# Designing a minibinder for an Omnitrophica nucleotidyltransferase family protein

Target sequence: MSRYDVFHLVSREFSKARINHVLIGGFAVNFHQYSRNTGDVDFLMAEKDYEKALPLLEKGGYKEMVRQPLFARLKNEDPGMMDVDIMFVDEPTFEGIFKEGKRAKIEDVEFVVPSLNHLLALKLHSLKHNPRRLAPDLVDLDNLVKINQIDVRSKEFRELCLKFGTSEIYEALLGGQGYGKIKLPGF

Starting binder, 67 residues: MITFKELEKKYEEAIKAIYKSYLSEDEKDNNYYAVSNVLVFNAFEGNGEELEKVLDKIEKKFDKEEQ

Backbone model:
Amino acid sequence: MSRYDVFHLVSREFSKARINHVLIGGFAVNFHQYSRNTGDVDFLMAEKDYEKALPLLEKGGYKEMVRQPLFARLKNEDPGMMDVDIMFVDEPTFEGIFKEGKRAKIEDVEFVVPSLNHLLALKLHSLKHNPRRLAPDLVDLDNLVKINQIDVRSKEFRELCLKFGTSEIYEALLGGQGYGKIKLPGF
Amino acid sequence: MITFKELEKKYEEAIKAIYKSYLSEDEKDNNYYAVSNVLVFNAFEGNGEELEKVLDKIEKKFDKEEQ
Repeated sequence: MSRYDVFHLVSREFSKARINHVLIGGFAVNFHQYSRNTGDVDFLMAEKDYEKALPLLEKGGYKEMVRQPLFARLKNEDPGMMDVDIMFVDEPTFEGIFKEGKRAKIEDVEFVVPSLNHLLALKLHSLKHNPRRLAPDLVDLDNLVKINQIDVRSKEFRELCLKFGTSEIYEALLGGQGYGKIKLPGF
Repeated sequence: MITFKELEKKYEEAIKAIYKSYLSEDEKDNNYYAVSNVLVFNAFEGNGEELEKVLDKIEKKFDKEEQ
């Protein structure tokens, strides 16, 4: 059984049940910048839809190992299948993310992934609040900026950095693109 | 759309569950990261500054209890 069989399971079963979902995490980052290995699969859905999704995942061999107010973590009985994490938001929030999402082909299966701006917000917030992730999040953020040709001087980008990151992070990103005094470590 | 108070309660419950768990520090960090992603998704569609303040308040509350 392929480690990627979860994509086919989710795509088929959730589509049949009309459960909208957004592929997030490492596979969504890979869509927006470059391919890299990732060890689990992450999804976002409306919390009320998870109650319908869980039995379908269980039928596919998954067991809910962790249930928290904002996410669940599932493992398959087949160790060849990747772990699944599902994050919950309310329906209006989910619809906003889904509407702005991009269609991507991941392992020959079509998914909705978050917009570039949503991924930038996630990386900015992580960089702001988690010193242990400074190096990997900084690399991802700089790559997203470069590969997607983001104008770091735009009002939109500045507002995003200030909303989810810090002015210091914004200044460092300007410096990494040659417009400021401050360079981020390793750039 | 749920109320801000309902959102605040959900985030507090999630952080409390992680904080009081017997998980390793690396596992707790992974779970805090998951909660932070949900916070960012909610904040992107709404007022992120208010949700960030709530997260900071809850984290400080649990730090005080540990002392």

The site on this bacterial protein includes a hydrophobic patch around Leu44, Ile97, Leu122 and Phe164, with Leu70, Phe71 and Met87 alongside and polar residues at the edges. The binder's helix 2 lies across it. All structures and binding effects here are computed, not measured. Each trial is compared with the parent sequence, meaning the best design so far.

## The middle and end of helix 2

Problem: In which direction does affinity for the target move with N37Y?

Solution: Downward, by prediction. The binder's Asn37 rests against the target's Met87 and Leu122. With tyrosine, no reliable bound structure emerges, perhaps because the ring is too big for that space.

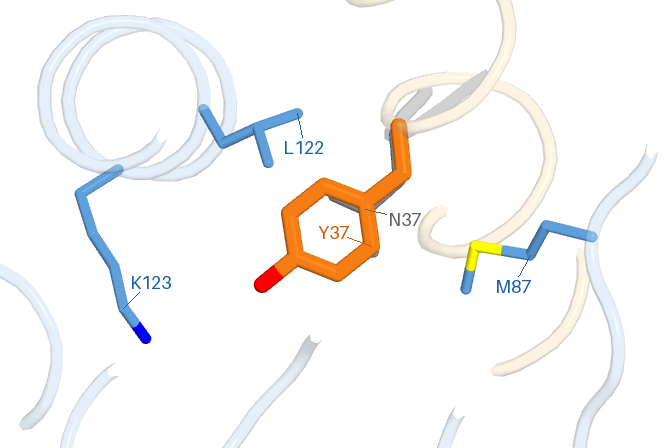
N37Y beside the target's Met87, Leu122 and Lys123, with the old side chain gray, the new one orange and target residues blue. The close-ups each come from a single predicted structure, whose polar contacts are dashed; only those that persist from model to model count as bonds in the text.

Problem: Is the F44Y variant a stronger or a weaker candidate?

Solution: Neither; it is predicted to be about equivalent. Like Phe44, the binder's Tyr44 nestles among the target's Asn117, His118, Ala121, Leu160 and Phe164. The ring seems to do the work, with the hydroxyl merely tolerated. The parent sequence stays.

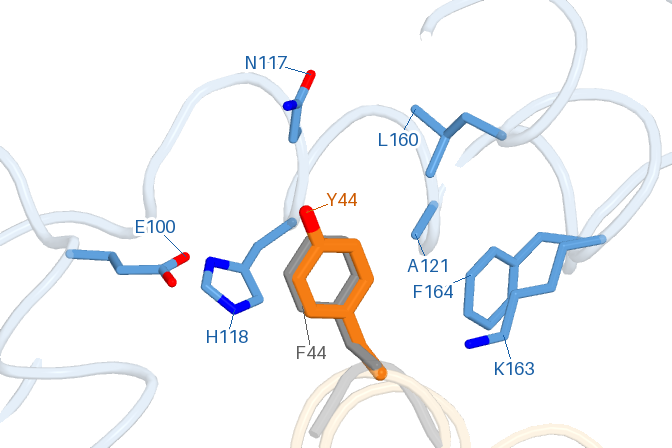
F44Y among the target's Asn117, His118, Ala121, Leu160 and Phe164.

Problem: Does F44K give better affinity than the parent sequence has?

Solution: No, predicted affinity is far poorer. The binder loses the ring that lies against the target's Leu160 and Phe164, and its placement becomes uncertain. A flexible, charged chain probably cannot replace an aromatic ring in this largely nonpolar recess.

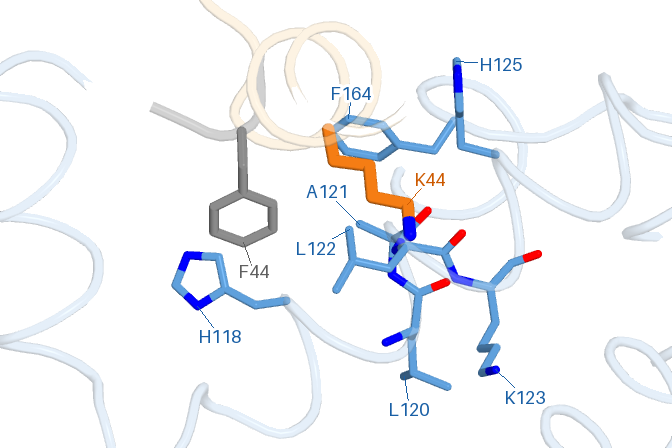
F44K, laid onto the earlier design's pose, near the target's His118, Ala121 and Phe164.

## The edges of the interface

Problem: Would you expect D26S to destabilise the complex?

Solution: No, predicted stability stays about the same. The binder's Asp26 forms a salt bridge with the target's Arg132, whereas serine finds no lasting partner. The bridge appears dispensable, as charge pairs open to water often are.

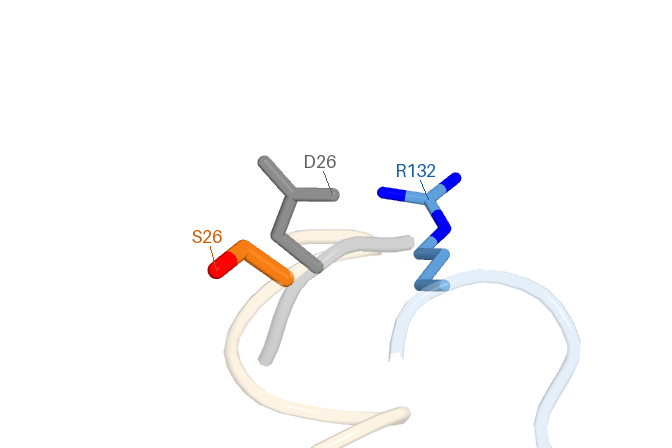
D26S and the target's Arg132.

Problem: Which binds more tightly, the E13H variant or the parent sequence?

Solution: Neither; they look equivalent in the model. In binder helix 1, Glu13 only grazes the target's Pro69, while histidine settles against it. That gain may be offset elsewhere, as the binder's Tyr11 and Asp26 lose the target's Leu70 and Arg132, respectively.

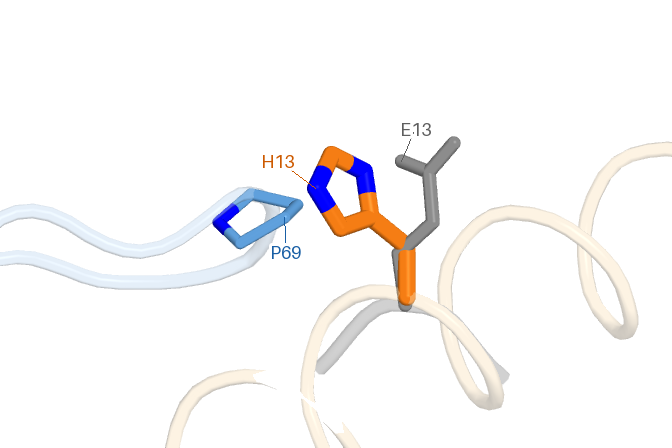
E13H beside the target's Pro69.

Problem: Where does the M1Q variant land relative to the parent sequence?

Solution: On par in predicted binding. At the binder's N-terminus, glutamine leans on the target's Pro92 just as methionine does, so this contact seems not to need a hydrophobic residue. The starting design remains the parent sequence.

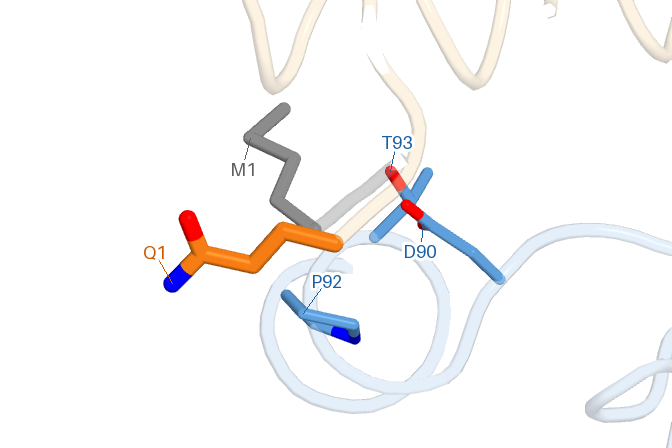
M1Q near the target's Asp90, Pro92 and Thr93.

## Along helix 2 and into the following loop

Problem: Which way does affinity move with Y32W/E45N?

Solution: Sharply upward, by prediction. Binder position 32 has no steady target contact with either ring. The binder's Glu45 lies against the target's Thr93 and Gly96 and hydrogen-bonds to His118, while Asn45 only brushes Lys163. These contacts do not explain the gain, and neither change can be credited alone. Both enter the parent sequence.

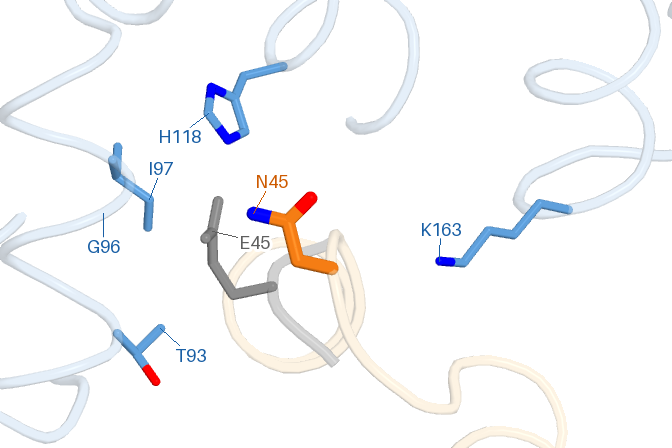
E45N near the target's Thr93, Gly96, His118 and Lys163.

Problem: Is the N30Y/Y33Q variant a stronger or a weaker candidate?

Solution: Weaker, the prediction suggests. The binder's Asn30 hardly reaches the target's Arg73, whereas Tyr30 hydrogen-bonds to the target's Asp42 and meets Phe71, Asp85 and Met87. However, the binder's Gln33 gives up most of Tyr33's contact with Met87. The binder also shifts, and its N-terminus leaves the target's Asp90 and Pro92. Either change could be responsible, and neither is kept.

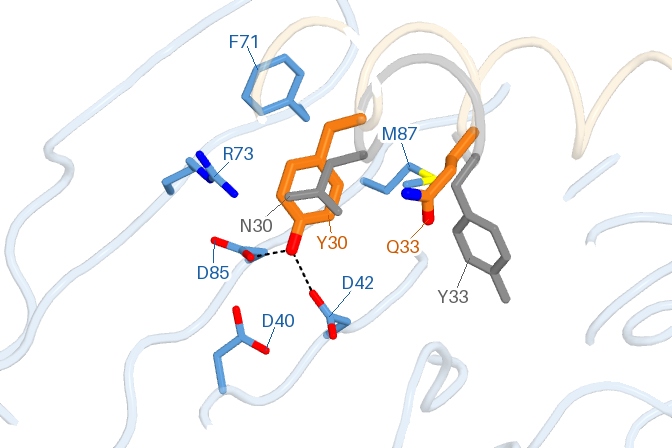
N30Y/Y33Q, with the old binder laid onto the new pose, near the target's Asp42, Phe71, Arg73, Asp85 and Met87.

Problem: Does N42Y improve on the affinity of the parent sequence?

Solution: Yes, predicted affinity is better. The binder's Asn42 only skims the target's Val89 and Thr93. Tyrosine lies against both and against Asp90, hydrogen-bonding to the Asp90 backbone, so its reach and polar tip probably help.

The binder also repositions. Its N-terminus loses contact, but its Phe4 meets the target's Lys163 and Phe164, and its Glu8 forms a salt bridge with Lys128. N42Y is carried forward.

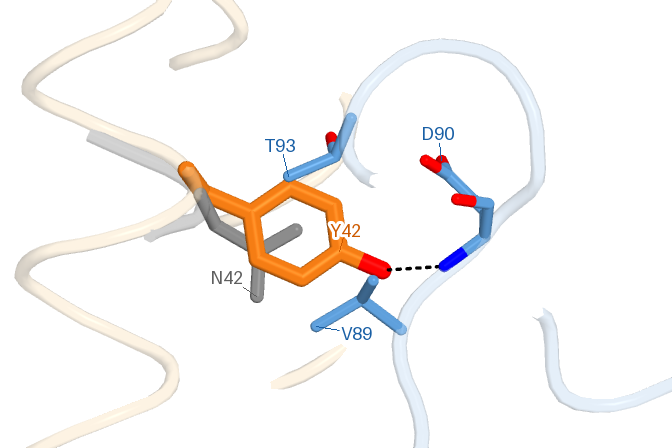
N42Y beside the target's Val89, Asp90 and Thr93.

Problem: Would you expect V40W to destabilise the complex?

Solution: Yes, the modelled complex is greatly destabilised. The binder's Val40 fits among the target's Ala121, Leu122, His125 and Phe164. Tryptophan trades His125 for His118, while the binder's Phe41 and Phe44 lose the target's Leu122 and Leu160, respectively. The large ring probably pries its neighbours away.

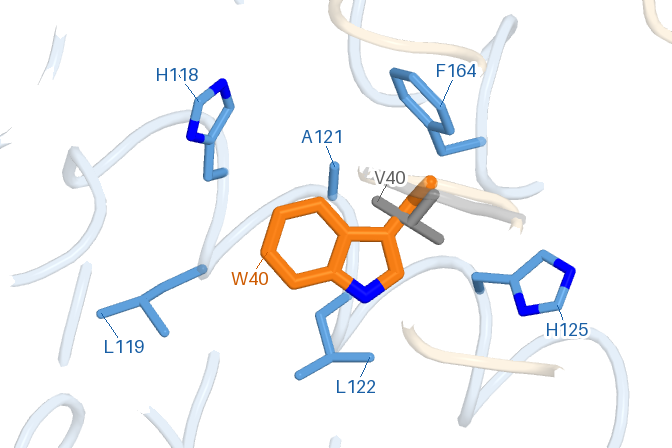
V40W among the target's His118, Ala121, Leu122, His125 and Phe164.

Problem: Which binds more tightly, the F41L/Y42N variant or the parent sequence?

Solution: The parent sequence, by a wide predicted margin. The binder's Phe41 reaches the target's Leu44, Met87, Ile97 and Leu122. Leucine keeps only Ile97 of these, touching Thr93 and His118 instead. The binder's Asn42 hydrogen-bonds to Thr93 but lacks tyrosine's packing and backbone bond, and the binder shifts. Undoing N42Y plausibly accounts for some of the loss, but the share due to F41L is not isolated.

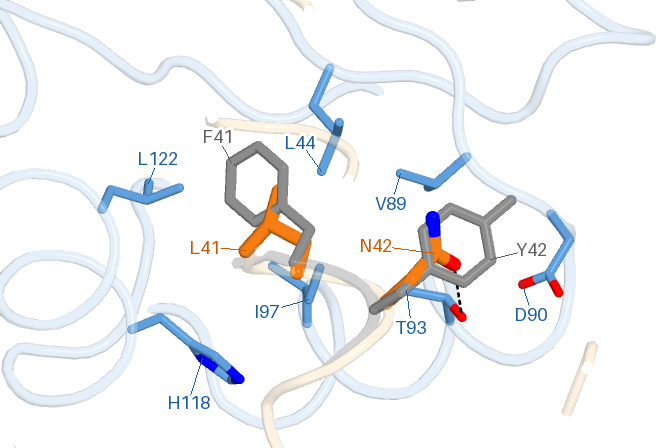
F41L/Y42N near the target's Leu44, Val89, Asp90, Thr93, Ile97 and Leu122.

Problem: Where does the N47R variant land relative to the parent sequence?

Solution: Above it in predicted binding. In the binder loop after helix 2, Asn47 hydrogen-bonds to the target's Thr93. Arginine keeps that bond, rests on Pro92 and adds a salt bridge with Asp90. Its length and positive charge seem well matched to this acidic edge. N47R joins the parent sequence.

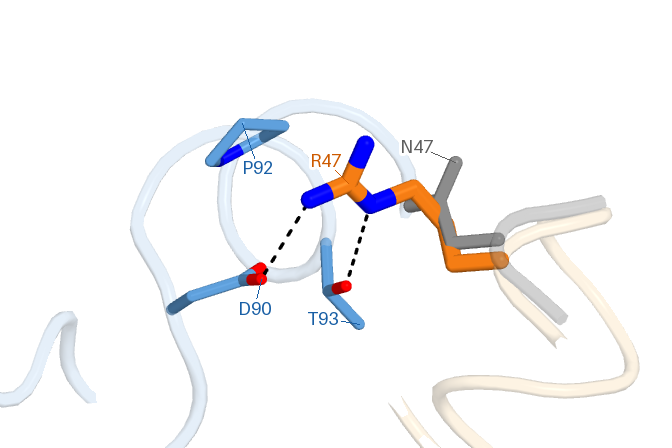
N47R beside the target's Asp90, Pro92 and Thr93.

## The first half of helix 2

Problem: In which direction does affinity move with S36N?

Solution: Nowhere; predicted affinity stays roughly put. The binder's Ser36 scarcely meets the target's His125, while asparagine lies against it and forms a hydrogen bond. That bond may only repay the cost of displacing water. The change is not kept.

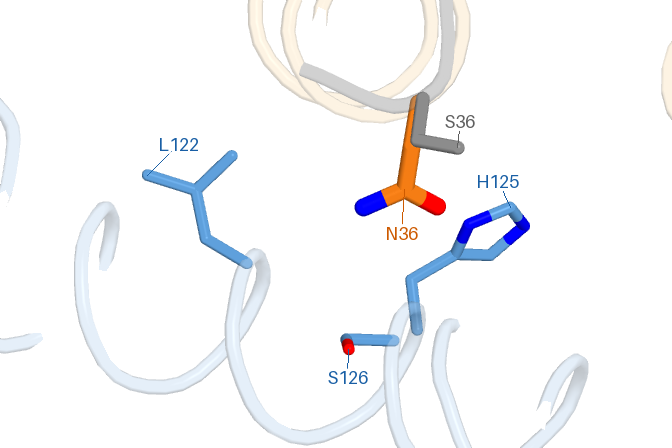
S36N near the target's Leu122, His125 and Ser126.

Problem: Is the A34L variant a stronger or a weaker candidate?

Solution: Much weaker, according to the model. The binder's Ala34 sits against the target's Phe71, but leucine meets Met87 instead. The binder's Asn30 also loses Phe71, and its Tyr11 leaves the target's His125 and His129 for Leu70. The extra bulk likely disturbs a close fit.

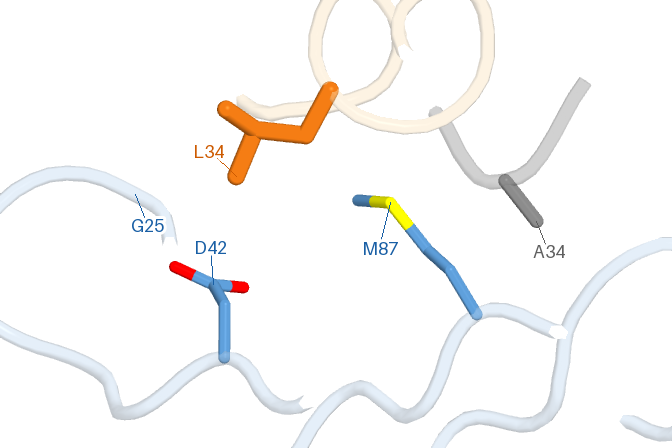
A34L, with the old binder laid onto the new pose, near the target's Gly25, Asp42 and Met87.

Problem: Does N30I give better affinity than the parent sequence has?

Solution: No, predicted affinity is far poorer. By now the binder's Asn30 lies against the target's Phe71 and hydrogen-bonds to Arg73. Isoleucine touches both, but its side chain cannot form that bond. The binder shifts, losing its Phe4 contacts and Glu8 salt bridge. The small polar amide may help hold the helix in place.

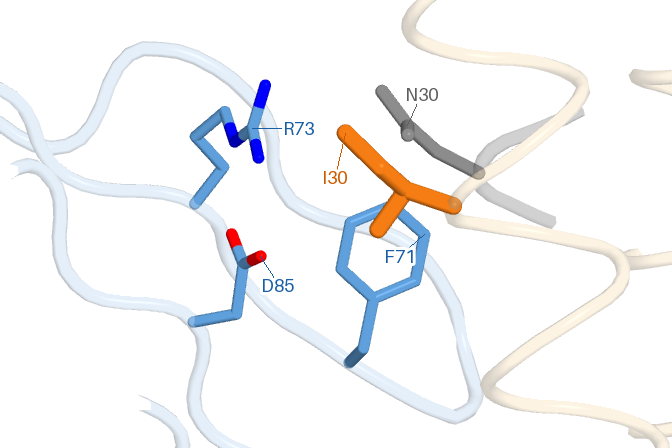
N30I beside the target's Phe71, Arg73 and Asp85.

## What this target wants from a binder

The best design carries Y32W/N42Y/E45N/N47R. It is predicted to bind far better than the starting binder, with a confidently modelled interface.

Final sequence: MITFKELEKKYEEAIKAIYKSYLSEDEKDNNWYAVSNVLVFYAFNGRGEELEKVLDKIEKKFDKEEQ

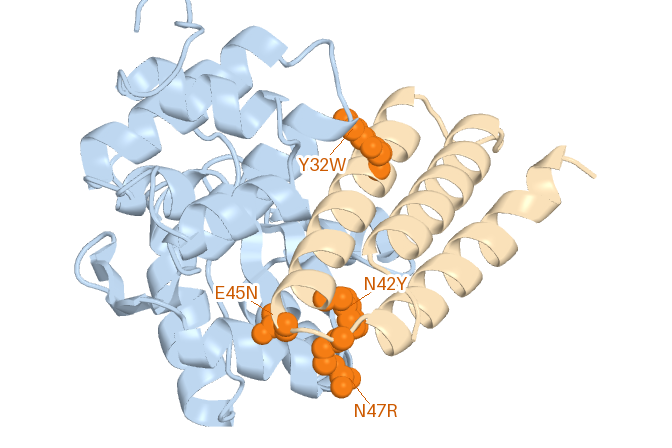
The whole final complex, with the target pale blue, the binder pale orange and side chains that differ from the start as orange spheres.

The predictions favor a binder whose helix 2 carries the interface. Position 44 suits phenylalanine or tyrosine, facing the target's Leu160 and Phe164. The binder's Phe41 reaches the target's Leu44, Ile97 and Leu122, though it is never changed alone. Around these rings, compact binder residues fare best: Ala34, Asn37 and Val40.

Polar groups are favored where they meet particular partners: the binder's Tyr42 and Arg47 at the target's Asp90 and Thr93, and the binder's Asn30 at the target's Arg73. The binder's Trp32 and Asn45 are supported only as a pair.

The predictions argue against added bulk at binder positions 34, 37 and 40, lysine at 44 and isoleucine at 30. The changes tried at 1, 13, 26 and 36 make little difference, so an extra contact does not by itself promise tighter predicted binding.